Side-chain swaps in a minibinder against a GNAT family acetyltransferase

The starting design is a 73-residue, three-helix minibinder that lays its first helix against a GNAT family acetyltransferase from Bacteroidota. All structures and outcomes here are computed predictions, not laboratory measurements.

Target sequence: MQAWHGKQVGQLLYEKAIQIARERELEYVWLGVWEENTRALRFYEKNGFSPFDKHIFKLGNDEQTDIMVKKSLK

Starting design: SEISINYESEEVFFFFMFINALFELEEEEGEDEEISEEALRKQFLKAVKKYSDVEDVKKSAEKFFKMMLSFIQ

Predicted starting complex, target first:
Amino acid sequence: MQAWHGKQVGQLLYEKAIQIARERELEYVWLGVWEENTRALRFYEKNGFSPFDKHIFKLGNDEQTDIMVKKSLK
Amino acid sequence: SEISINYESEEVFFFFMFINALFELEEEEGEDEEISEEALRKQFLKAVKKYSDVEDVKKSAEKFFKMMLSFIQ
């Protein structure tokens, strides 16, 4: 059984997600990434995503800020 | 920049939430540590719920997670 290694698995899953997005003819993809999830932020930056907004979530007595990122598929 | 666009591509949305969960757990537990199934499930579902609290979406997320585990295990 192969163990989960975020970097390698993340890239494979990302490439699959983009394949599906292109098959469905999406013009862009976008998502939020928790600002403290620095590995994910770097991952999306390396894959051509650019930040375009911030969104604050209130989770109980805590607040979390997500960095909204997007990539054009054209 | 509409959040609703992800509804038309629910599968793509789930892939991204799964990826985010993997990286978040790797950052907390270290690159060489194995990530437990329960920790990953909790993180993935938390990420989905942050953006959609619809019951049908929750059910679809559970199915997606089981599919991913079956594929990788």

Along that helix, binder Val12, Phe15, Phe16, Ile19 and Phe23 meet a largely hydrophobic surface, while binder Asn20 hydrogen-bonds to target Gly32, Asn37 and Tyr44. From the second helix, binder Lys50 and Tyr51 reach target Phe57 and Asp66. Each variant makes several swaps in the incumbent, the best binder so far, and is compared with it.

1. Combining p.Ser1Val, p.Phe16Trp and p.Glu27Leu gives a predicted loss. The tryptophan keeps the old ring's neighbours and adds target Ala17, but leucine cannot make the glutamate's hydrogen bonds to target Thr38. Either the missing bonds or crowding by the larger ring could be responsible.

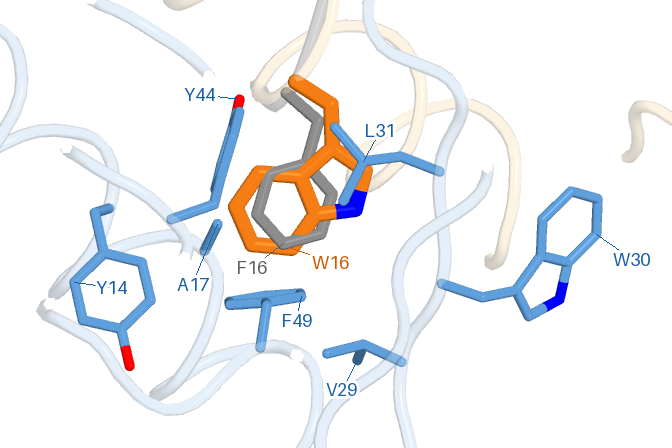
The p.Phe16Trp swap, with the old side chain gray, the new one orange, and target residues including Tyr14, Leu31 and Tyr44 blue. The close-ups each come from a single predicted structure, whose polar contacts are dashed; the discussion ignores those that don't recur across predictions.

2. With p.Ile5Met, p.Val12Ala and p.Phe15Trp, predicted binding is weaker. Methionine reaches target Trp30, and tryptophan keeps the phenylalanine's partners. Alanine, however, falls short of target Ile20 and Ala21, suggesting that the valine usefully covers this hydrophobic patch.

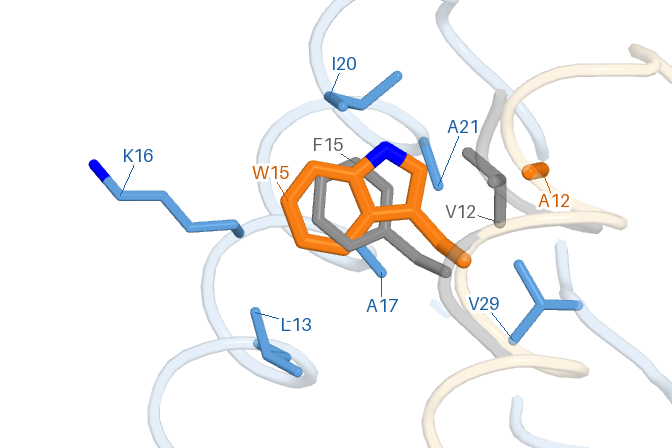
The p.Phe15Trp and p.Val12Ala swaps beside target Leu13, Ile20 and Ala21.

3. The swaps p.Ser1Val, p.Ile19Tyr, p.Phe23Trp and p.Met68Ile are predicted to be very damaging. Binder position 19 gives up target Leu13 and Tyr14 for Tyr44, and position 23 loses target Gly6 and Phe43. Two enlarged side chains a helical turn apart may fit this surface poorly.

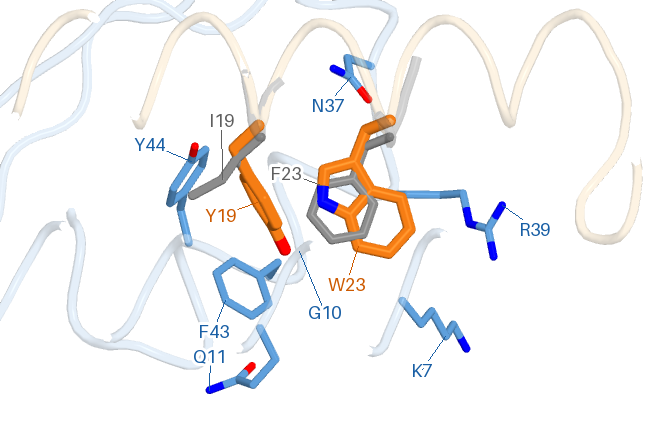
The p.Phe23Trp and p.Ile19Tyr swaps with target Gly10, Phe43 and Tyr44.

4. Together, p.Phe15Tyr, p.Phe23Ser and p.Glu26Leu are predicted to be tolerated, without displacing the incumbent. Tyrosine preserves the ring contacts at binder position 15. Serine retains only target Arg39 and Ala40, while leucine also reaches target Arg39, so the ring at binder position 23 seems dispensable or compensated.

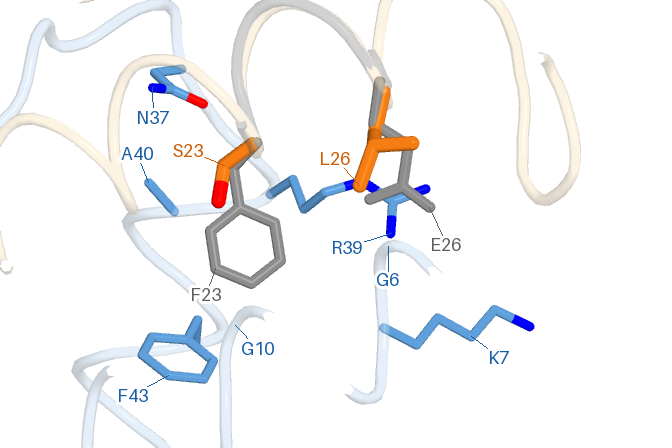
The p.Phe23Ser and p.Glu26Leu swaps near target Gly6, Arg39 and Phe43.

5. A large predicted loss follows p.Ile5Leu, p.Asn20Tyr and p.Glu24Val. Tyrosine finds the backbone of target Trp34 but forfeits the asparagine's hydrogen bonds to target Gly32, Asn37 and Tyr44. That network probably matters more than the leucine's new contacts with target Trp30 and Leu31.

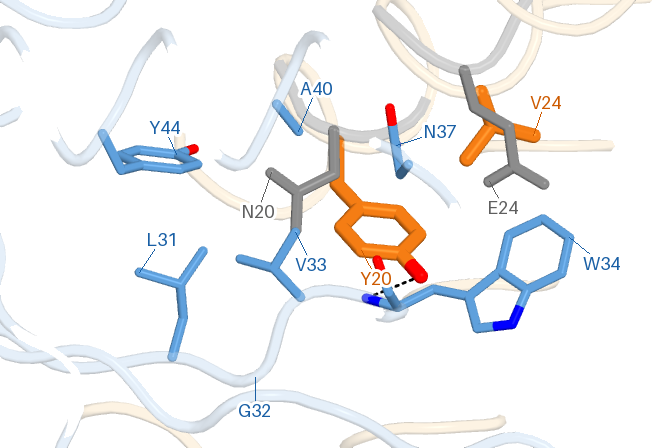
The p.Asn20Tyr and p.Glu24Val swaps among target Gly32, Trp34, Asn37 and Tyr44.

6. Introducing p.Phe18Glu, p.Glu33Met and p.Ile72Trp leaves predicted binding about the same. Glutamate still touches target Leu13, and tryptophan keeps target Trp4 while adding Leu12. The extra surface brings no evident net benefit, and the swaps are not kept.

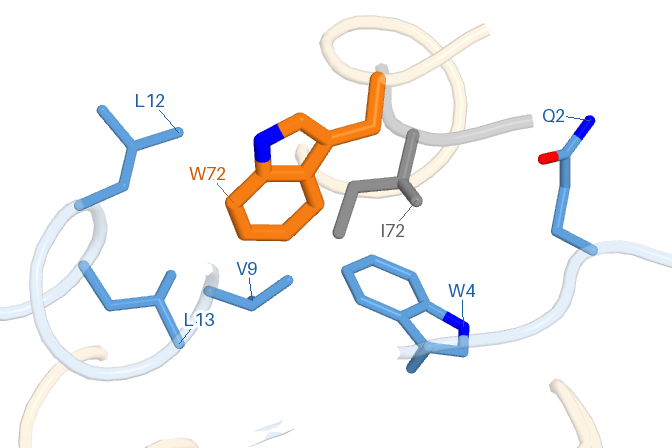
The p.Ile72Trp swap beside target Trp4 and Leu12.

7. The set p.Glu24Asp, p.Glu26Tyr and p.Glu33Gly is predicted to be harmless, but is not adopted. Aspartate hydrogen-bonds to target Asn37 and tyrosine to the backbone of target Gly6. Binder Asn20 meanwhile loses its backbone bond to target Asn37, so the polar changes may cancel.

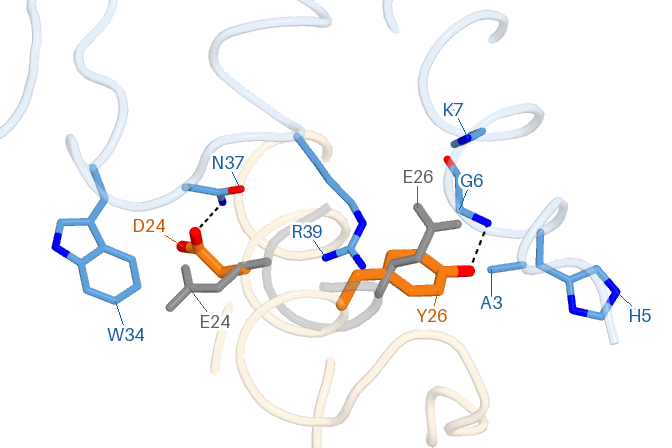
The p.Glu26Tyr and p.Glu24Asp swaps with target Gly6, Asn37 and Arg39.

8. Making p.Asn20Phe, p.Leu22Val, p.Glu34Phe and p.Met68Tyr is expected to hurt badly. At binder position 20, phenylalanine has no polar group to replace the amide and finds no stable partner. The other swaps keep or add contacts, which again points to the lost asparagine.

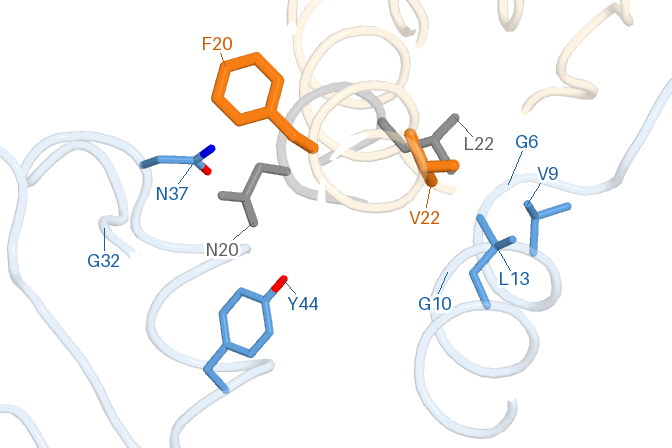
The p.Asn20Phe and p.Leu22Val swaps with target Val9, Gly32 and Tyr44.

9. The variant with p.Ser9Tyr, p.Leu22Arg, p.Glu31Tyr and p.Leu69Phe shows a predicted gain and becomes the incumbent. Where serine only grazed the surface, binder Tyr9 lies against target Leu26, Val29 and Trp30 and hydrogen-bonds to the backbone of the last. This pairing of ring and hydroxyl is the likeliest cause, since arginine merely retains target Val9 and the other new residues make no lasting contact.

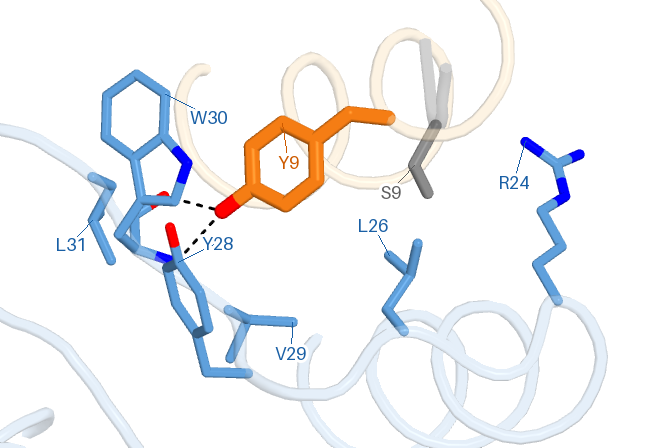
The p.Ser9Tyr swap beside target Leu26, Val29 and Trp30.

10. Predicted binding weakens with p.Ile3Phe, p.Glu8Arg and p.Phe23Ser. Binder position 3 keeps target Trp30 but loses His55 and Met68, position 8 loses its backbone hydrogen bond to target Arg24, and serine leaves target Phe43. Because variant 4 tolerates that serine, the other swaps are the likelier suspects.

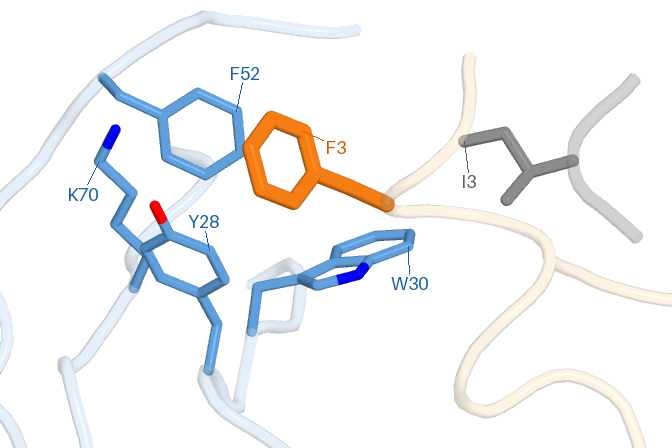
The p.Ile3Phe swap near target Trp30 and Phe52, with the old binder laid onto the new pose.

11. Little predicted change comes from p.Phe23Ser, p.Asp32Gly and p.Phe71Leu, and the incumbent stays. Serine replaces the ring's packing with hydrogen bonds to target Asn37 and the backbone of target Ala40, apparently a fair exchange. The other two positions have no consistent target partner before or after.

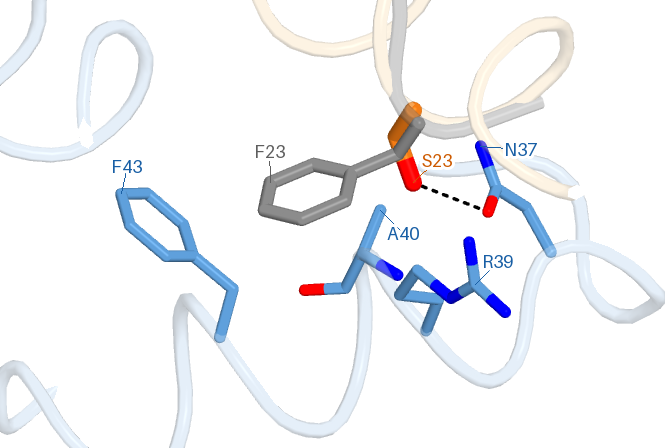
The p.Phe23Ser swap among target Asn37, Arg39, Ala40 and Phe43.

12. The combination p.Ile3Arg, p.Asn20Ser and p.Lys50Tyr is predicted to be severely harmful. Serine keeps bonds to target Asn37 and Tyr44 but misses Gly32. Tyrosine abandons the lysine's hydrogen bond to target Gln64 and salt bridge to target Asp66, while arginine scarcely reaches target Trp30. All three may contribute.

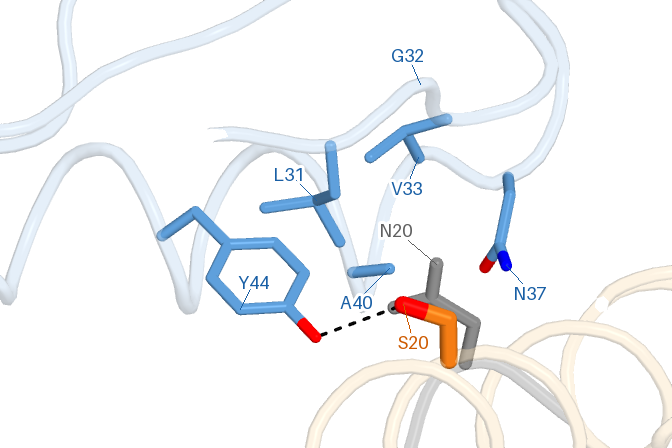
The p.Asn20Ser swap with target Gly32, Asn37 and Tyr44.

13. Applying p.Ile3Phe, p.Tyr7Glu and p.Arg22Leu is expected to help, and this variant becomes the incumbent. Phenylalanine now holds target Trp30, His55 and Met68 and adds Phe52. The restored leucine plausibly suits nonpolar target Val9, while glutamate only brushes target Arg24. Since the same phenylalanine sits differently in variant 10, any benefit from it seems to depend on context.

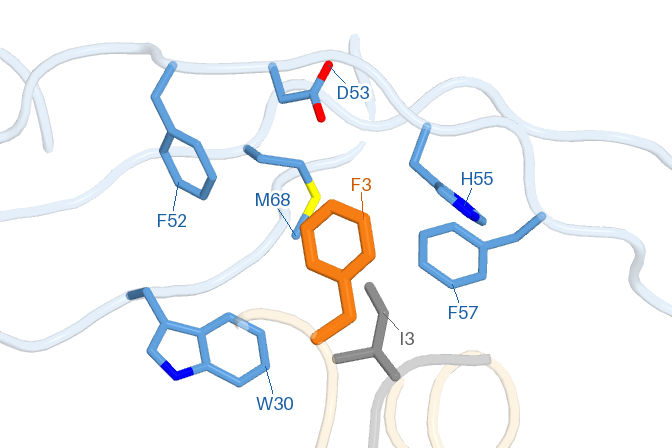
The p.Ile3Phe swap among target Trp30, Phe52, His55 and Met68.

14. A predicted loss accompanies p.Tyr9Trp, p.Glu27Asp and p.Lys50Ile. Tryptophan still touches target Trp30 but lacks the tyrosine's hydrogen bond and wider packing. Aspartate trades hydrogen bonds for a salt bridge with target Arg39, and isoleucine retains only target Phe57. Each swap removes polar bonds, so the cause may be shared.

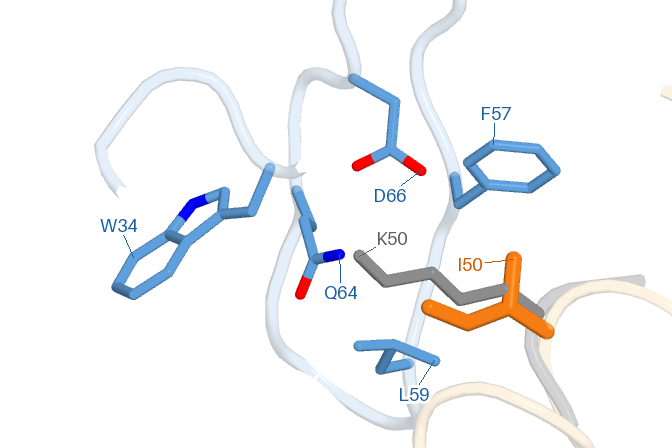
The p.Lys50Ile swap beside target Phe57, Gln64 and Asp66.

15. With p.Ser4Thr, p.Tyr51Trp, p.Met68Pro and p.Phe71Tyr, predicted binding is much weaker. Tryptophan keeps target Phe57 but loses target Trp30 and the hydrogen bond to the target's Gly32 backbone. Proline largely leaves target Leu13 and, lacking a backbone amide hydrogen, may also disrupt the binder's third helix.

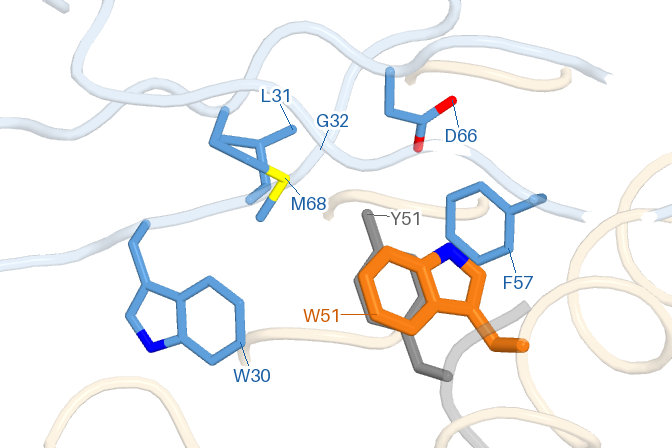
The p.Tyr51Trp swap with target Trp30, Gly32 and Phe57.

16. The swaps p.Phe3Trp, p.Glu26Arg and p.Glu33Ala are predicted to be neutral and are not retained. Tryptophan loses target His55 but keeps Trp30, Phe52 and Met68, suggesting room for either ring. Arginine withdraws from target Gly6 at no apparent cost.

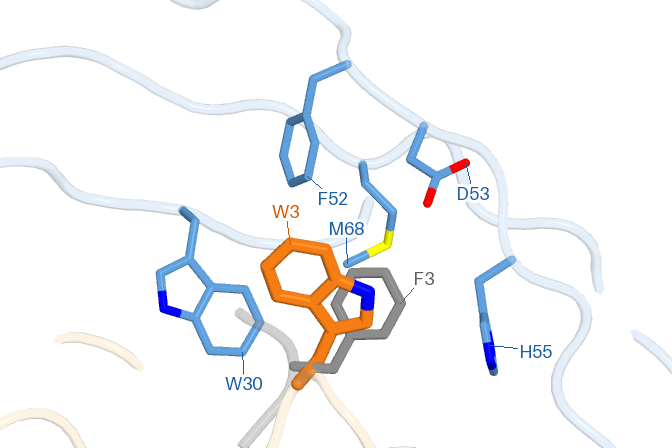
The p.Phe3Trp swap near target Trp30, Phe52 and Met68.

17. Predicted binding holds level with p.Glu2Arg, p.Phe23Tyr, p.Glu24Phe and p.Phe71Tyr, so the incumbent stands. Arginine gains a salt bridge to target Asp53, phenylalanine adds target Trp34, and both tyrosines keep their predecessors' partners. The contacts do not clearly explain why no gain results.

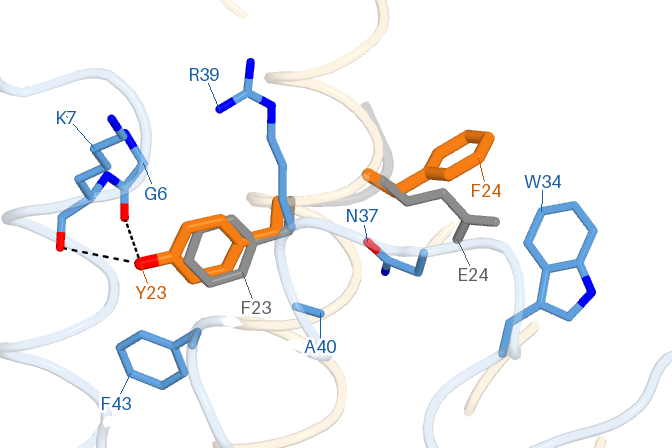
The p.Phe23Tyr and p.Glu24Phe swaps with target Trp34, Asn37 and Phe43.

18. Combining p.Glu11Phe, p.Val12Tyr and p.Lys50Leu produces a large predicted loss. The salt bridges to target Arg24 and Asp66 vanish, as does the hydrogen bond to target Gln64, while tyrosine exchanges target Ile20 for Leu26. Hydrophobic contact appears a poor substitute for these charge pairs, though bulk at binder position 12 may also matter.

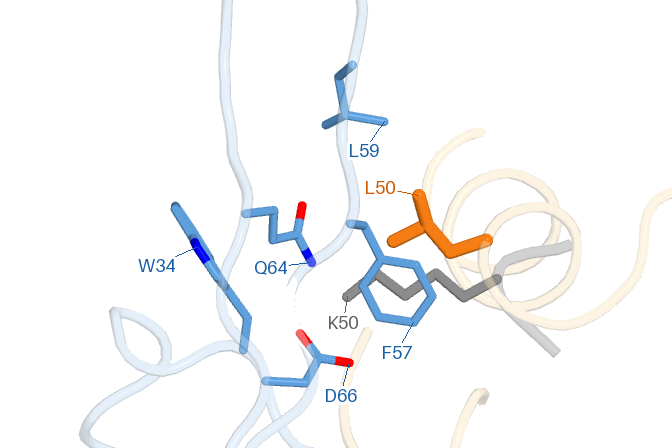
The p.Lys50Leu swap beside target Phe57, Leu59, Gln64 and Asp66.

19. The set p.Phe15Tyr, p.Glu24Gln and p.Ile35Val is predicted to be tolerated, leaving the incumbent in place. As in variant 4, tyrosine covers target Leu13, Lys16, Ala17 and Ile20 just as phenylalanine does. Glutamine shifts from target Asn37 to Trp34, consistent with a permissive position.

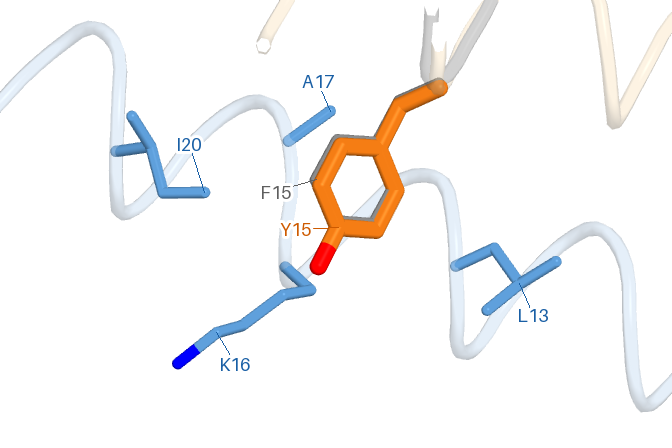
The p.Phe15Tyr swap against target Leu13, Lys16, Ala17 and Ile20.

The best design overall is variant 13, which has a confidently modelled interface and stronger predicted binding than the start. It carries p.Ile3Phe, p.Tyr7Glu, p.Ser9Tyr, p.Glu31Tyr and p.Leu69Phe.

Final design: SEFSINEEYEEVFFFFMFINALFELEEEEGYDEEISEEALRKQFLKAVKKYSDVEDVKKSAEKFFKMMFSFIQ

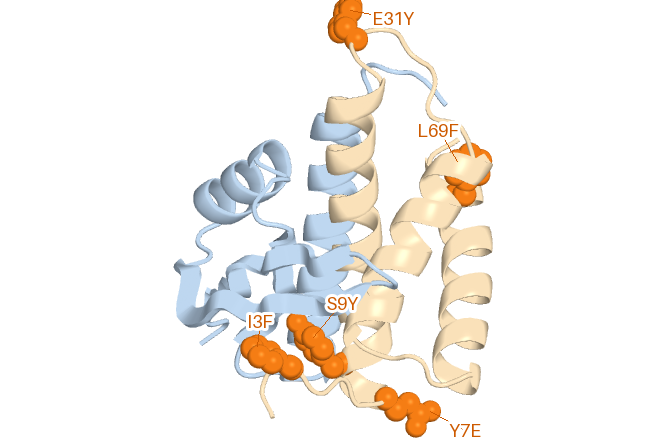
The whole final complex, with the target pale blue, the binder pale orange and side chains that differ from the start as orange spheres.

The predictions favor a hydrophobic helical face, built from binder Val12, Phe15, Phe16 and Ile19, with precisely placed polar groups. Although no swap is tested alone, the clearest preferences are a compact amide at binder position 20, bonding to target Gly32 and Tyr44, and lysine at position 50, pairing with target Asp66. Every variant replacing either fares worse. Around target Trp30, the predictions favor binder Tyr9 and Tyr51, which combine packing with bonds to the target backbone, and an aromatic ring at position 3. Binder Glu11 and Glu27 also seem worth keeping for target Arg24 and Thr38, respectively.

Binder position 15 accepts phenylalanine or tyrosine, and positions 23, 24 and 26 allow considerable variety. The predictions argue against aromatic rings at binder position 20 and hydrophobic replacements for the salt bridges and, more tentatively, against resizing position 12, enlarging positions 16 and 19, or placing proline in the third helix.